A phenylalanine on a target helix, flanked by a valine and a leucine, marks the site addressed here. Together they form a greasy patch with charged residues around its rim. The target is a rubrerythrin diiron-binding domain-containing protein from Desulfovibrionaceae, and the binder is a helical minibinder of 66 residues. All structures are models, and all effects on binding are computed estimates, untested by experiment.

Target sequence: MAEFFSAADVVGAAVEMERRGQALYARLASEASDPTVKRFFESLAAEERRHEELFTAMAGRVGKAELPAWSSMEEYSDYLDALLDSHALFSPGFADALAARSGELEGAVRGAMQLEKDSMIFFQEMLHLIAGSEHSFILECIEEERRHLRQLSALIRK

Starting binder: RRRRGLTPREEAEELLDELAERYHELKDDPDADPEEEKEALDALLVFITKDRDEQMAIAAEYWARR

Backbone model:
């Protein structure tokens, strides 16, 4: 059952999303044999950790504030659940499959691009749900995810 | 030849494109020297690991020499 009753619930999902991303990038870094590839994934893990800390602080500020009602709460909660269910970081086996391909840079990069896109979509939805005073922090994360996607794309295309 | 009218951000984006193009050209060429491909990949990885300000500084220096 979806548990999106408050702004803190939505931000809590972002915290968990960033925690999983940080762990995945740290795992990819630990298994990379090439020092330059390792440092690249370490840098991504560090940025995901910073985002986790940002959203953790945000969760404390927003507290139990109710979500805006621009559609039925049940319908929107079901939509957010679908976004998380389809998110690569929440798919069973995704992290293990990606880590097993860590010796194939292109495969690891394509998987990382998927999780960056999925996270960016969720952050875009947060702009519609979370108080405007928090939007600059969310927009910063979106900007950084967009940059990650471009950097990852450069590794696998022309 | 120095590019005209580009902002520091645009110069960084152009250098990113240059490094990616070099790497993929070597990667896609079956006759390419594996050491040159590795050097191109490392150059690309080192660049994208830098923060935005560092990328702009590196790109400005790179394009000034061209």
């Amino acid at each position: 059952m979806a548990e999106f009753f408050s702004a803190a619930d939505v931000v809590g999902a972002a915290v968990e999303m960033e925690r999983r991303g940080q762990a995945l990038y740290a795992r990819l870094a630990s298994e990379a044999s090439d020092p330059t590839v390792k440092r690249f994934f370490e840098s991504l893990a560090a940025e995901e950790r910073r985002h986790e800390e940002l959203f953790t602080a945000m969760a404390g500020r927003v507290g139990k504030a109710e979500l805006p009602a621009w559609s039925s709460m049940e319908e929107y909660s079901d939509y957010l659940d679908a976004l998380l269910d389809s998110h690569a970081l929440f798919s069973p086996g995704f992290a293990d499959a990606l880590a097993a391909r860590s010796g194939e840079l292109e495969g690891a990069v394509r998987g990382a691009m998927q999780l960056e896109k999925d996270s960016m979509i969720f952050f875009q939805e947060m702009l519609h749900l979370i108080a405007g005073s928090e939007h600059s922090f969310i927009l910063e994360c979106i900007e950084e995810e967009r940059r990650h996607l471009r950097q990852l794309s450069a590794l696998i295309r022309k | 030849r120095r590019r005209r009218g580009l902002t520091p951000r645009e110069e960084a984006e152009e250098l990113l494109d240059e490094l990616a193009e070099r790497y993929h050209e070597l990667k896609d060429d079956p006759d390419a020297d594996p050491e040159e491909e590795k050097e191109a990949l490392d150059a690309l990885l080192v660049f994208i690991t830098k923060d935005r300000d560092e990328q702009m500084a590196i790109a400005a220096e790179y394009w000034a020499r061209r």

In the starting model, Leu44, Leu45 and Ile48 on the binder's second helix cover the patch around target Phe40 and Leu155. The binder's first helix runs past target Arg150 and Ala154 toward the end of the target chain. Every swap below is in the binder.

Round 1 swaps Glu13 to Lys and Arg52 to Glu, which presumably makes the binder inferior to the starting design at binding the target. Glu13, on the first helix, forms a salt bridge with target Arg150. Lys13 brings a like charge and makes no lasting contact, and binder Asp17 loses its own bridge to that arginine. On the third helix, Glu52 rests against target Arg147. The start is retained.

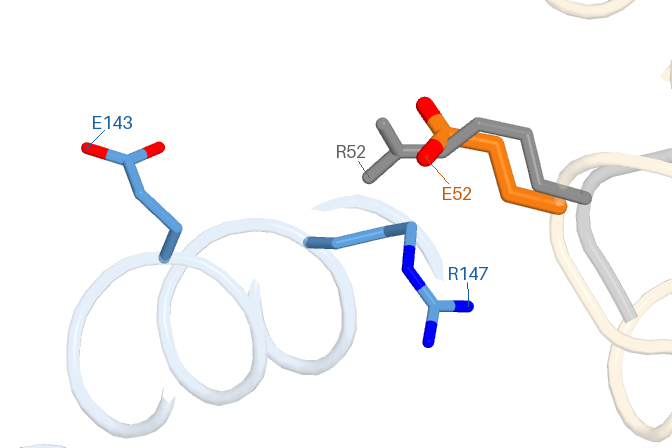
Arg52 to Glu near target Glu143 and Arg147, with the old side chain gray, the new one orange and target residues blue. Here and below, any dashes link polar atoms that lie close in one sampled model; the text counts only contacts that most of the models share.

Round 2 carries Arg52 to Glu alone, and predicted binding improves over the start. Arg52 holds a positive charge close to target Arg147, whereas Glu52 lies against it, though without a salt bridge. Relief of repulsion is the likely benefit, and the comparison points to Lys13 as the liability in round 1. Glu52 is carried forward in the best design so far.

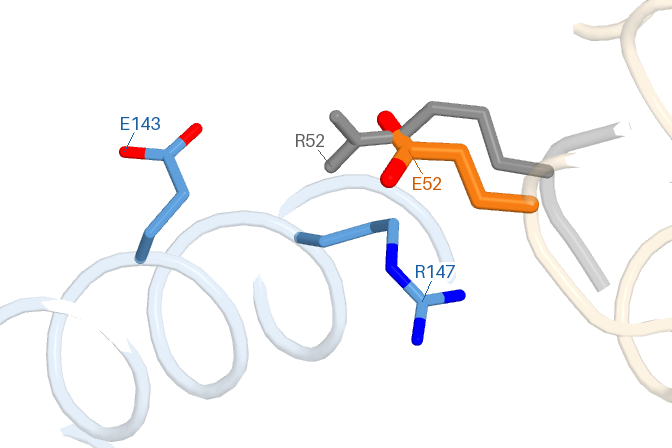
Arg52 to Glu beside target Glu143 and Arg147.

Round 3 swaps Lys38 to His, and the modeled complex weakens sharply. Lys38, on the second helix, forms a salt bridge with Asp34 in a target loop. Histidine, shorter and mostly neutral, only grazes it, which probably explains much of the loss. Binder Lys27 also parts from target Glu106. Lys38 stays.

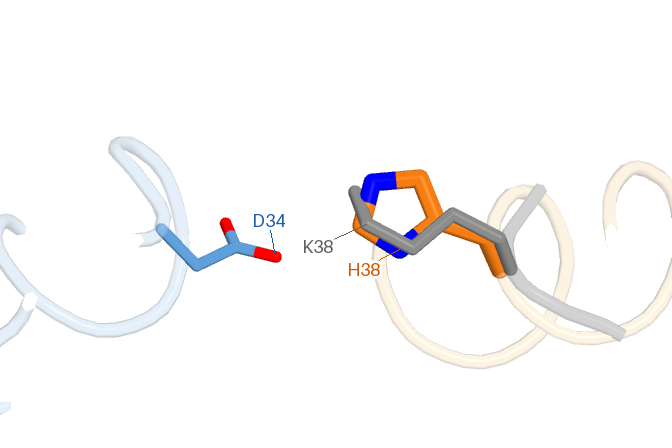
Lys38 to His beside target Asp34.

Round 4 assesses Asp28 to Ile with Asp42 to Thr, and the variant is expected to bind far less strongly than the best design so far. Asp28 brushes target Lys158, while Asp42 sits close to the like charge of target Asp34. Removing that repulsion might seem helpful, but the variant cannot be placed reliably on the target, so contacts offer no explanation. Both swaps are dropped.

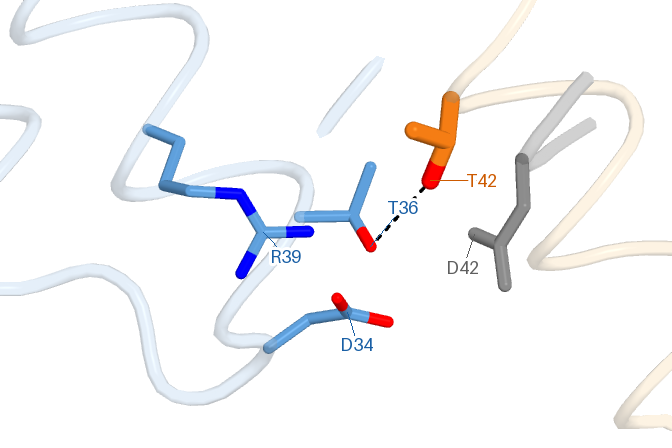
Asp42 to Thr with target Asp34, Thr36 and Arg39.

In round 5, Leu45 to Trp and Ile48 to Val presumably leave a far inferior binder. Leu45 nestles among target Thr36, Val37, Phe40 and Leu155, and Ile48 against Phe40, Gln151 and Leu155. No dependable complex emerges after the swaps. Tryptophan may crowd the patch, or valine may underfill it. Neither is kept.

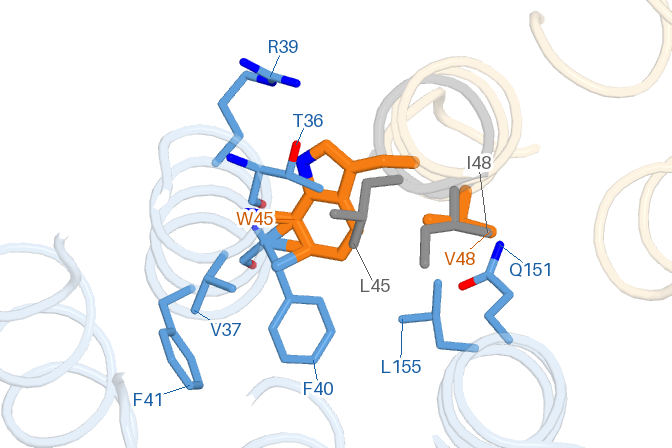
Leu45 to Trp and Ile48 to Val around target Val37, Phe40, Gln151 and Leu155.

Carrying Lys38 to Arg and Leu45 to Arg in round 6, the binder is severely impaired in predicted binding. Its position on the target is again uncertain. Arginine preserves the charge at position 38 but puts a charge into the greasy patch at 45, making the latter the likelier culprit. The pair is discarded.

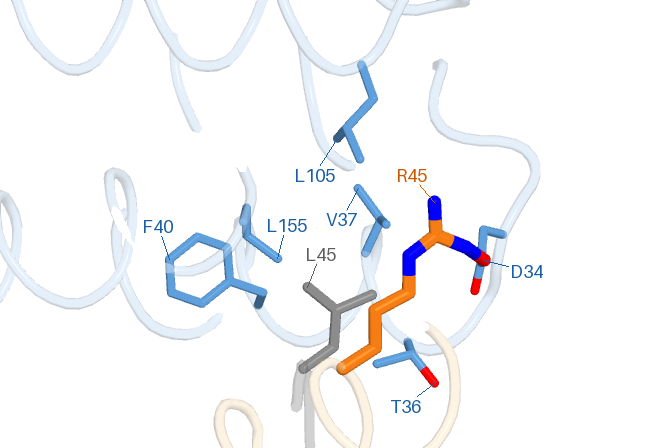
Leu45 to Arg among target Thr36, Val37, Phe40, Leu105 and Leu155.

With Glu13 to Tyr and Asp42 to Tyr in round 7, the computed complex weakens. Tyr13 leans on target Arg147 and Arg150 but cannot reproduce the glutamate's salt bridge. Tyr42 replaces repulsion with a hydrogen bond to target Asp34 and touches Thr36, yet the bridges from binder Lys38 and Lys27 disappear. The new contacts apparently do not repay the lost charge pairs, and both tyrosines are dropped.

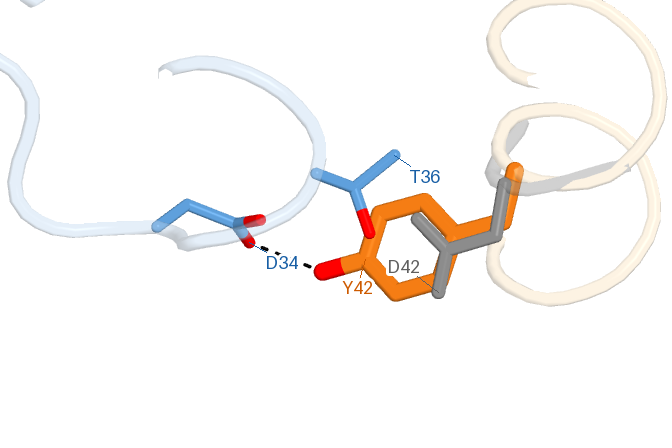
Asp42 to Tyr with target Asp34 and Thr36.

Round 8 tests His24 to Trp with Leu41 to Arg, and the variant is predicted to bind more strongly than the best design so far. His24, on the first helix, hydrogen-bonds to the backbone of target Ala154 and Arg157. Trp24 keeps the Ala154 bond and spreads its larger ring over target Leu155, Ile156 and Arg157. Arg41 trades leucine's contact with target Leu105 for a salt bridge to Asp34.

Elsewhere, binder Leu45 picks up target Leu105 and binder Asp28 pairs with target Arg157. The Lys27 bridge to target Glu106 is lost, so it seems dispensable. Either swap could account for the gain, and both are carried forward.

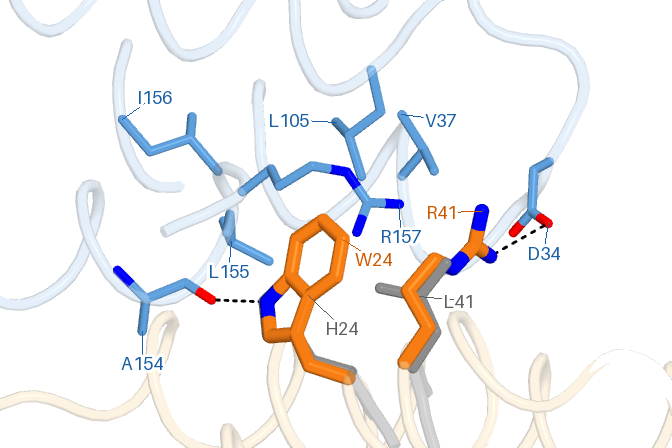
His24 to Trp and Leu41 to Arg with target Asp34, Leu105, Ala154, Leu155, Ile156 and Arg157.

In round 9, Val46 to Thr and Thr49 to Ser presumably make the binder superior to the best design so far. Both lie on the second helix. Position 46 skims target Thr36 before and after. Thr49 presses on target Phe40 and Ser43, whereas the smaller Ser49 only brushes them and Arg39. These contacts do not explain the gain. Both swaps are kept.

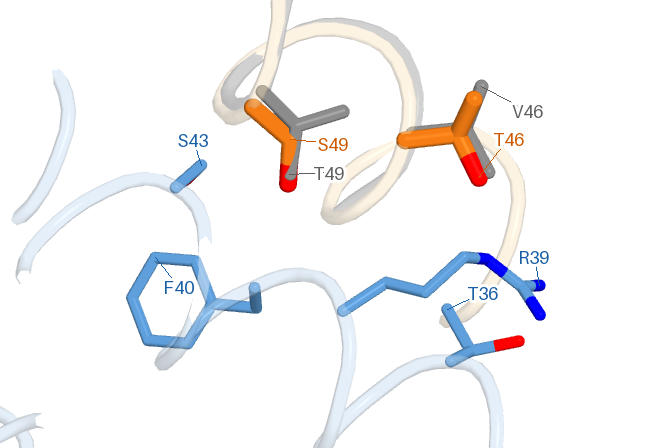
Val46 to Thr and Thr49 to Ser near target Thr36, Arg39, Phe40 and Ser43.

Carrying Ala57 to Arg and Glu61 to Ala in round 10, the binder is essentially unchanged in predicted binding. Neither third-helix position engages the target before or after, which probably makes the added positive charge irrelevant. The swaps are not adopted.

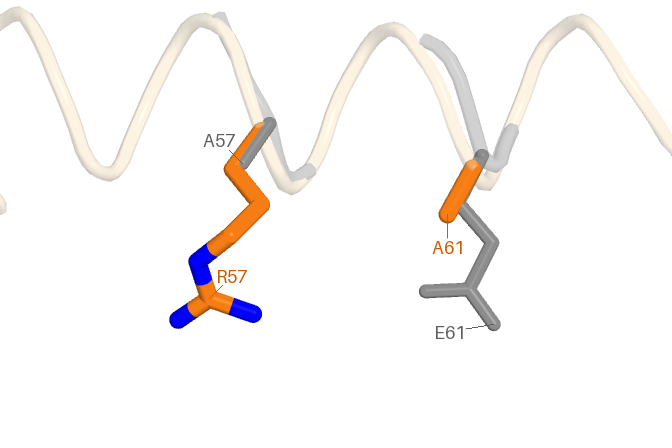
Ala57 to Arg and Glu61 to Ala, with no target residue close enough to draw.

Round 11 swaps Arg2 to Asn and Arg3 to His, and the modeled complex holds about as before. Old and new side chains in the binder's N-terminal tail all lack a persistent target partner. The arginines stay.

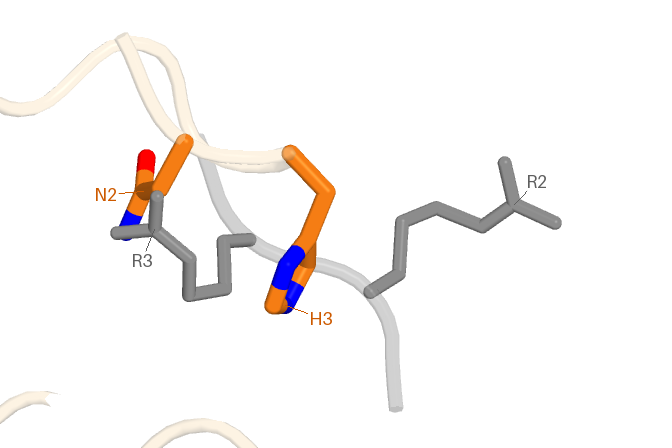
Arg2 to Asn and Arg3 to His, with the old binder overlaid on the new pose and no target residue nearby.

Round 12 assesses Glu35 to Ala, and the variant is expected to bind about as strongly as the best design so far. Although it lies on the same helix as Leu45, position 35 does not engage the target with either side chain. Glu35 stays.

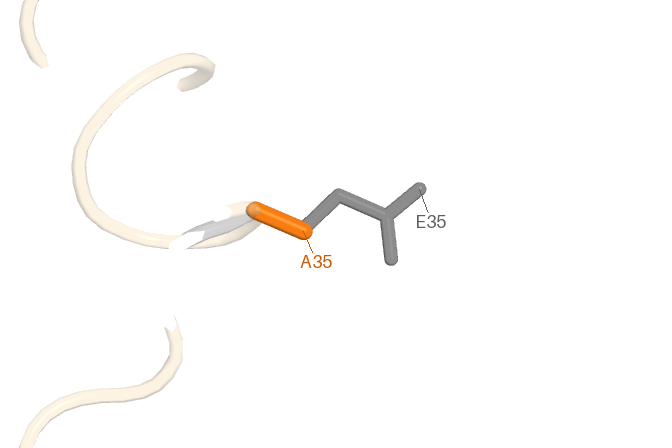
Glu35 to Ala, with no target residue in range.

In round 13, Arg3 to His and Lys50 to Gln presumably leave binding on par with the best design so far. Position 3 remains unengaged. Lys50, in the loop after the second helix, only skims target Arg147, and Gln50 gives up that apparently unimportant touch. Neither is kept.

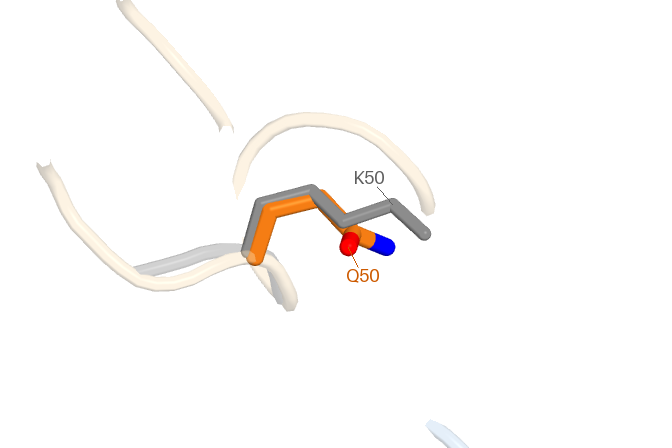
Lys50 to Gln, with no target residue close enough to draw.

Carrying Glu18 to Asp and Lys50 to Gln in round 14, the binder shows much the same computed binding. Position 18, on the first helix, keeps its charge and still has no target partner. This time Gln50 grazes target Arg147 as lysine does. Both are set aside.

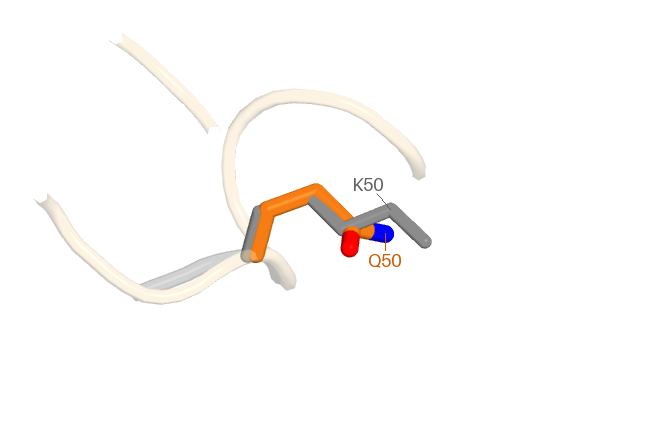
Lys50 to Gln, without nearby target residues.

Round 15 swaps Leu45 to Asp, and the predicted complex weakens drastically. Leu45 now sits against target Thr36, Phe40, Leu105 and Leu155, while the aspartate variant finds no reliable binding arrangement. A short, charged side chain probably both underfills the patch and is costly to strip of water. This single swap shows how much the model depends on Leu45, which stays.

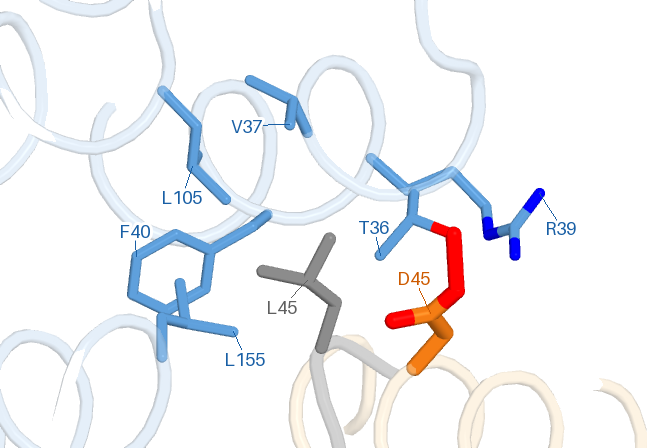
Leu45 to Asp among target Thr36, Val37, Phe40, Leu105 and Leu155.

Round 16 assesses Thr7 to Ser, and the variant is predicted to bind about as strongly as the best design so far. The loss of a methyl group falls in the loop before the first helix, where neither residue holds on to the target. Thr7 stays.

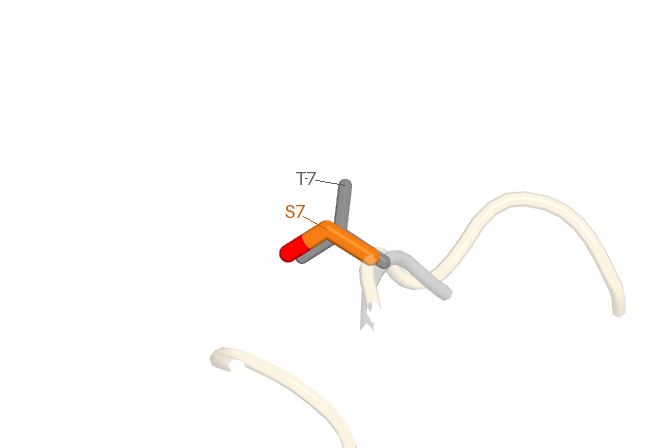
Thr7 to Ser, with no target residue nearby.

In round 17, Trp24 to Tyr and Leu45 to Ile presumably make the binder inferior to the best design so far. Tyr24 hydrogen-bonds to the backbone of target Ala154, Ile156 and Arg157 but loses tryptophan's contact with Leu155. Ile45 keeps leucine's partners, though its different branching may fit them less well. The swaps cannot be separated, but the extra hydrogen bonds bring no net gain. Both are dropped.

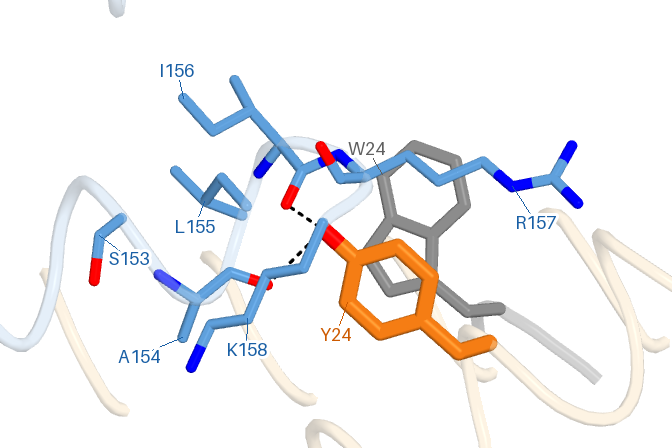
Trp24 to Tyr with target Ala154, Leu155, Ile156 and Arg157.

Carrying Ala57 to Arg alone in round 18, the binder is about unchanged in expected binding. As in round 10, the longer, charged side chain finds no target partner. Ala57 stays.

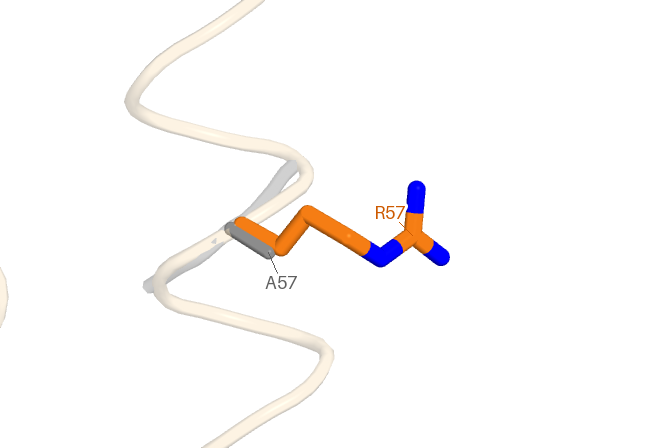
Ala57 to Arg, with no target residue in range.

The overall best is the design from round 9, carrying His24 to Trp, Leu41 to Arg, Val46 to Thr, Thr49 to Ser and Arg52 to Glu. It is predicted to bind far better than the start, and its interface is modeled with confidence.

Final binder: RRRRGLTPREEAEELLDELAERYWELKDDPDADPEEEKEARDALLTFISKDEDEQMAIAAEYWARR

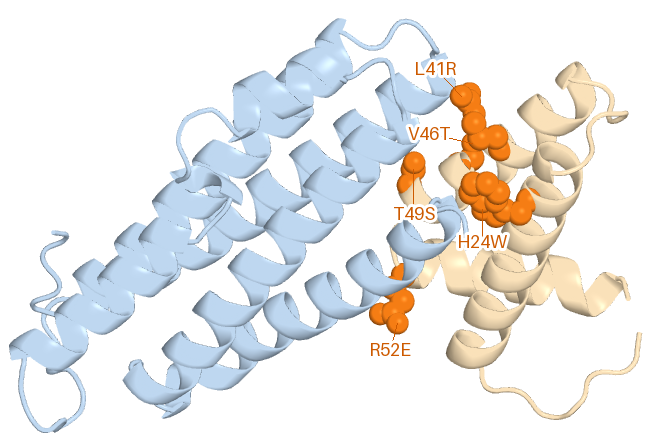
The whole final complex, with the target pale blue, the binder pale orange and side chains that differ from the start as orange spheres.

For this target, the predictions favor aliphatic side chains over the patch around Phe40 and Leu155, supplied by binder Leu44, Leu45 and Ile48, with Leu16 against target Gln151 and Ala154. Leucine is preferred at 45, where every variant with a replacement fares worse and charge is particularly to be avoided. At 24, the best models have a large aromatic ring that covers target Leu155 while donating a hydrogen bond to the Ala154 backbone.

Around the rim, the predictions favor complementary charge: binder Lys38 and Arg41 toward target Asp34, Asp28 toward target Arg157, and Glu52 beside target Arg147. They disfavor histidine at 38 and positive charge at 13 or 52, which face target arginines. Asp42 is tolerated despite its like-charged neighbor, and the small polar pair Thr46 and Ser49 is favored for reasons that remain unclear. Swaps away from the interface offer little predicted gain.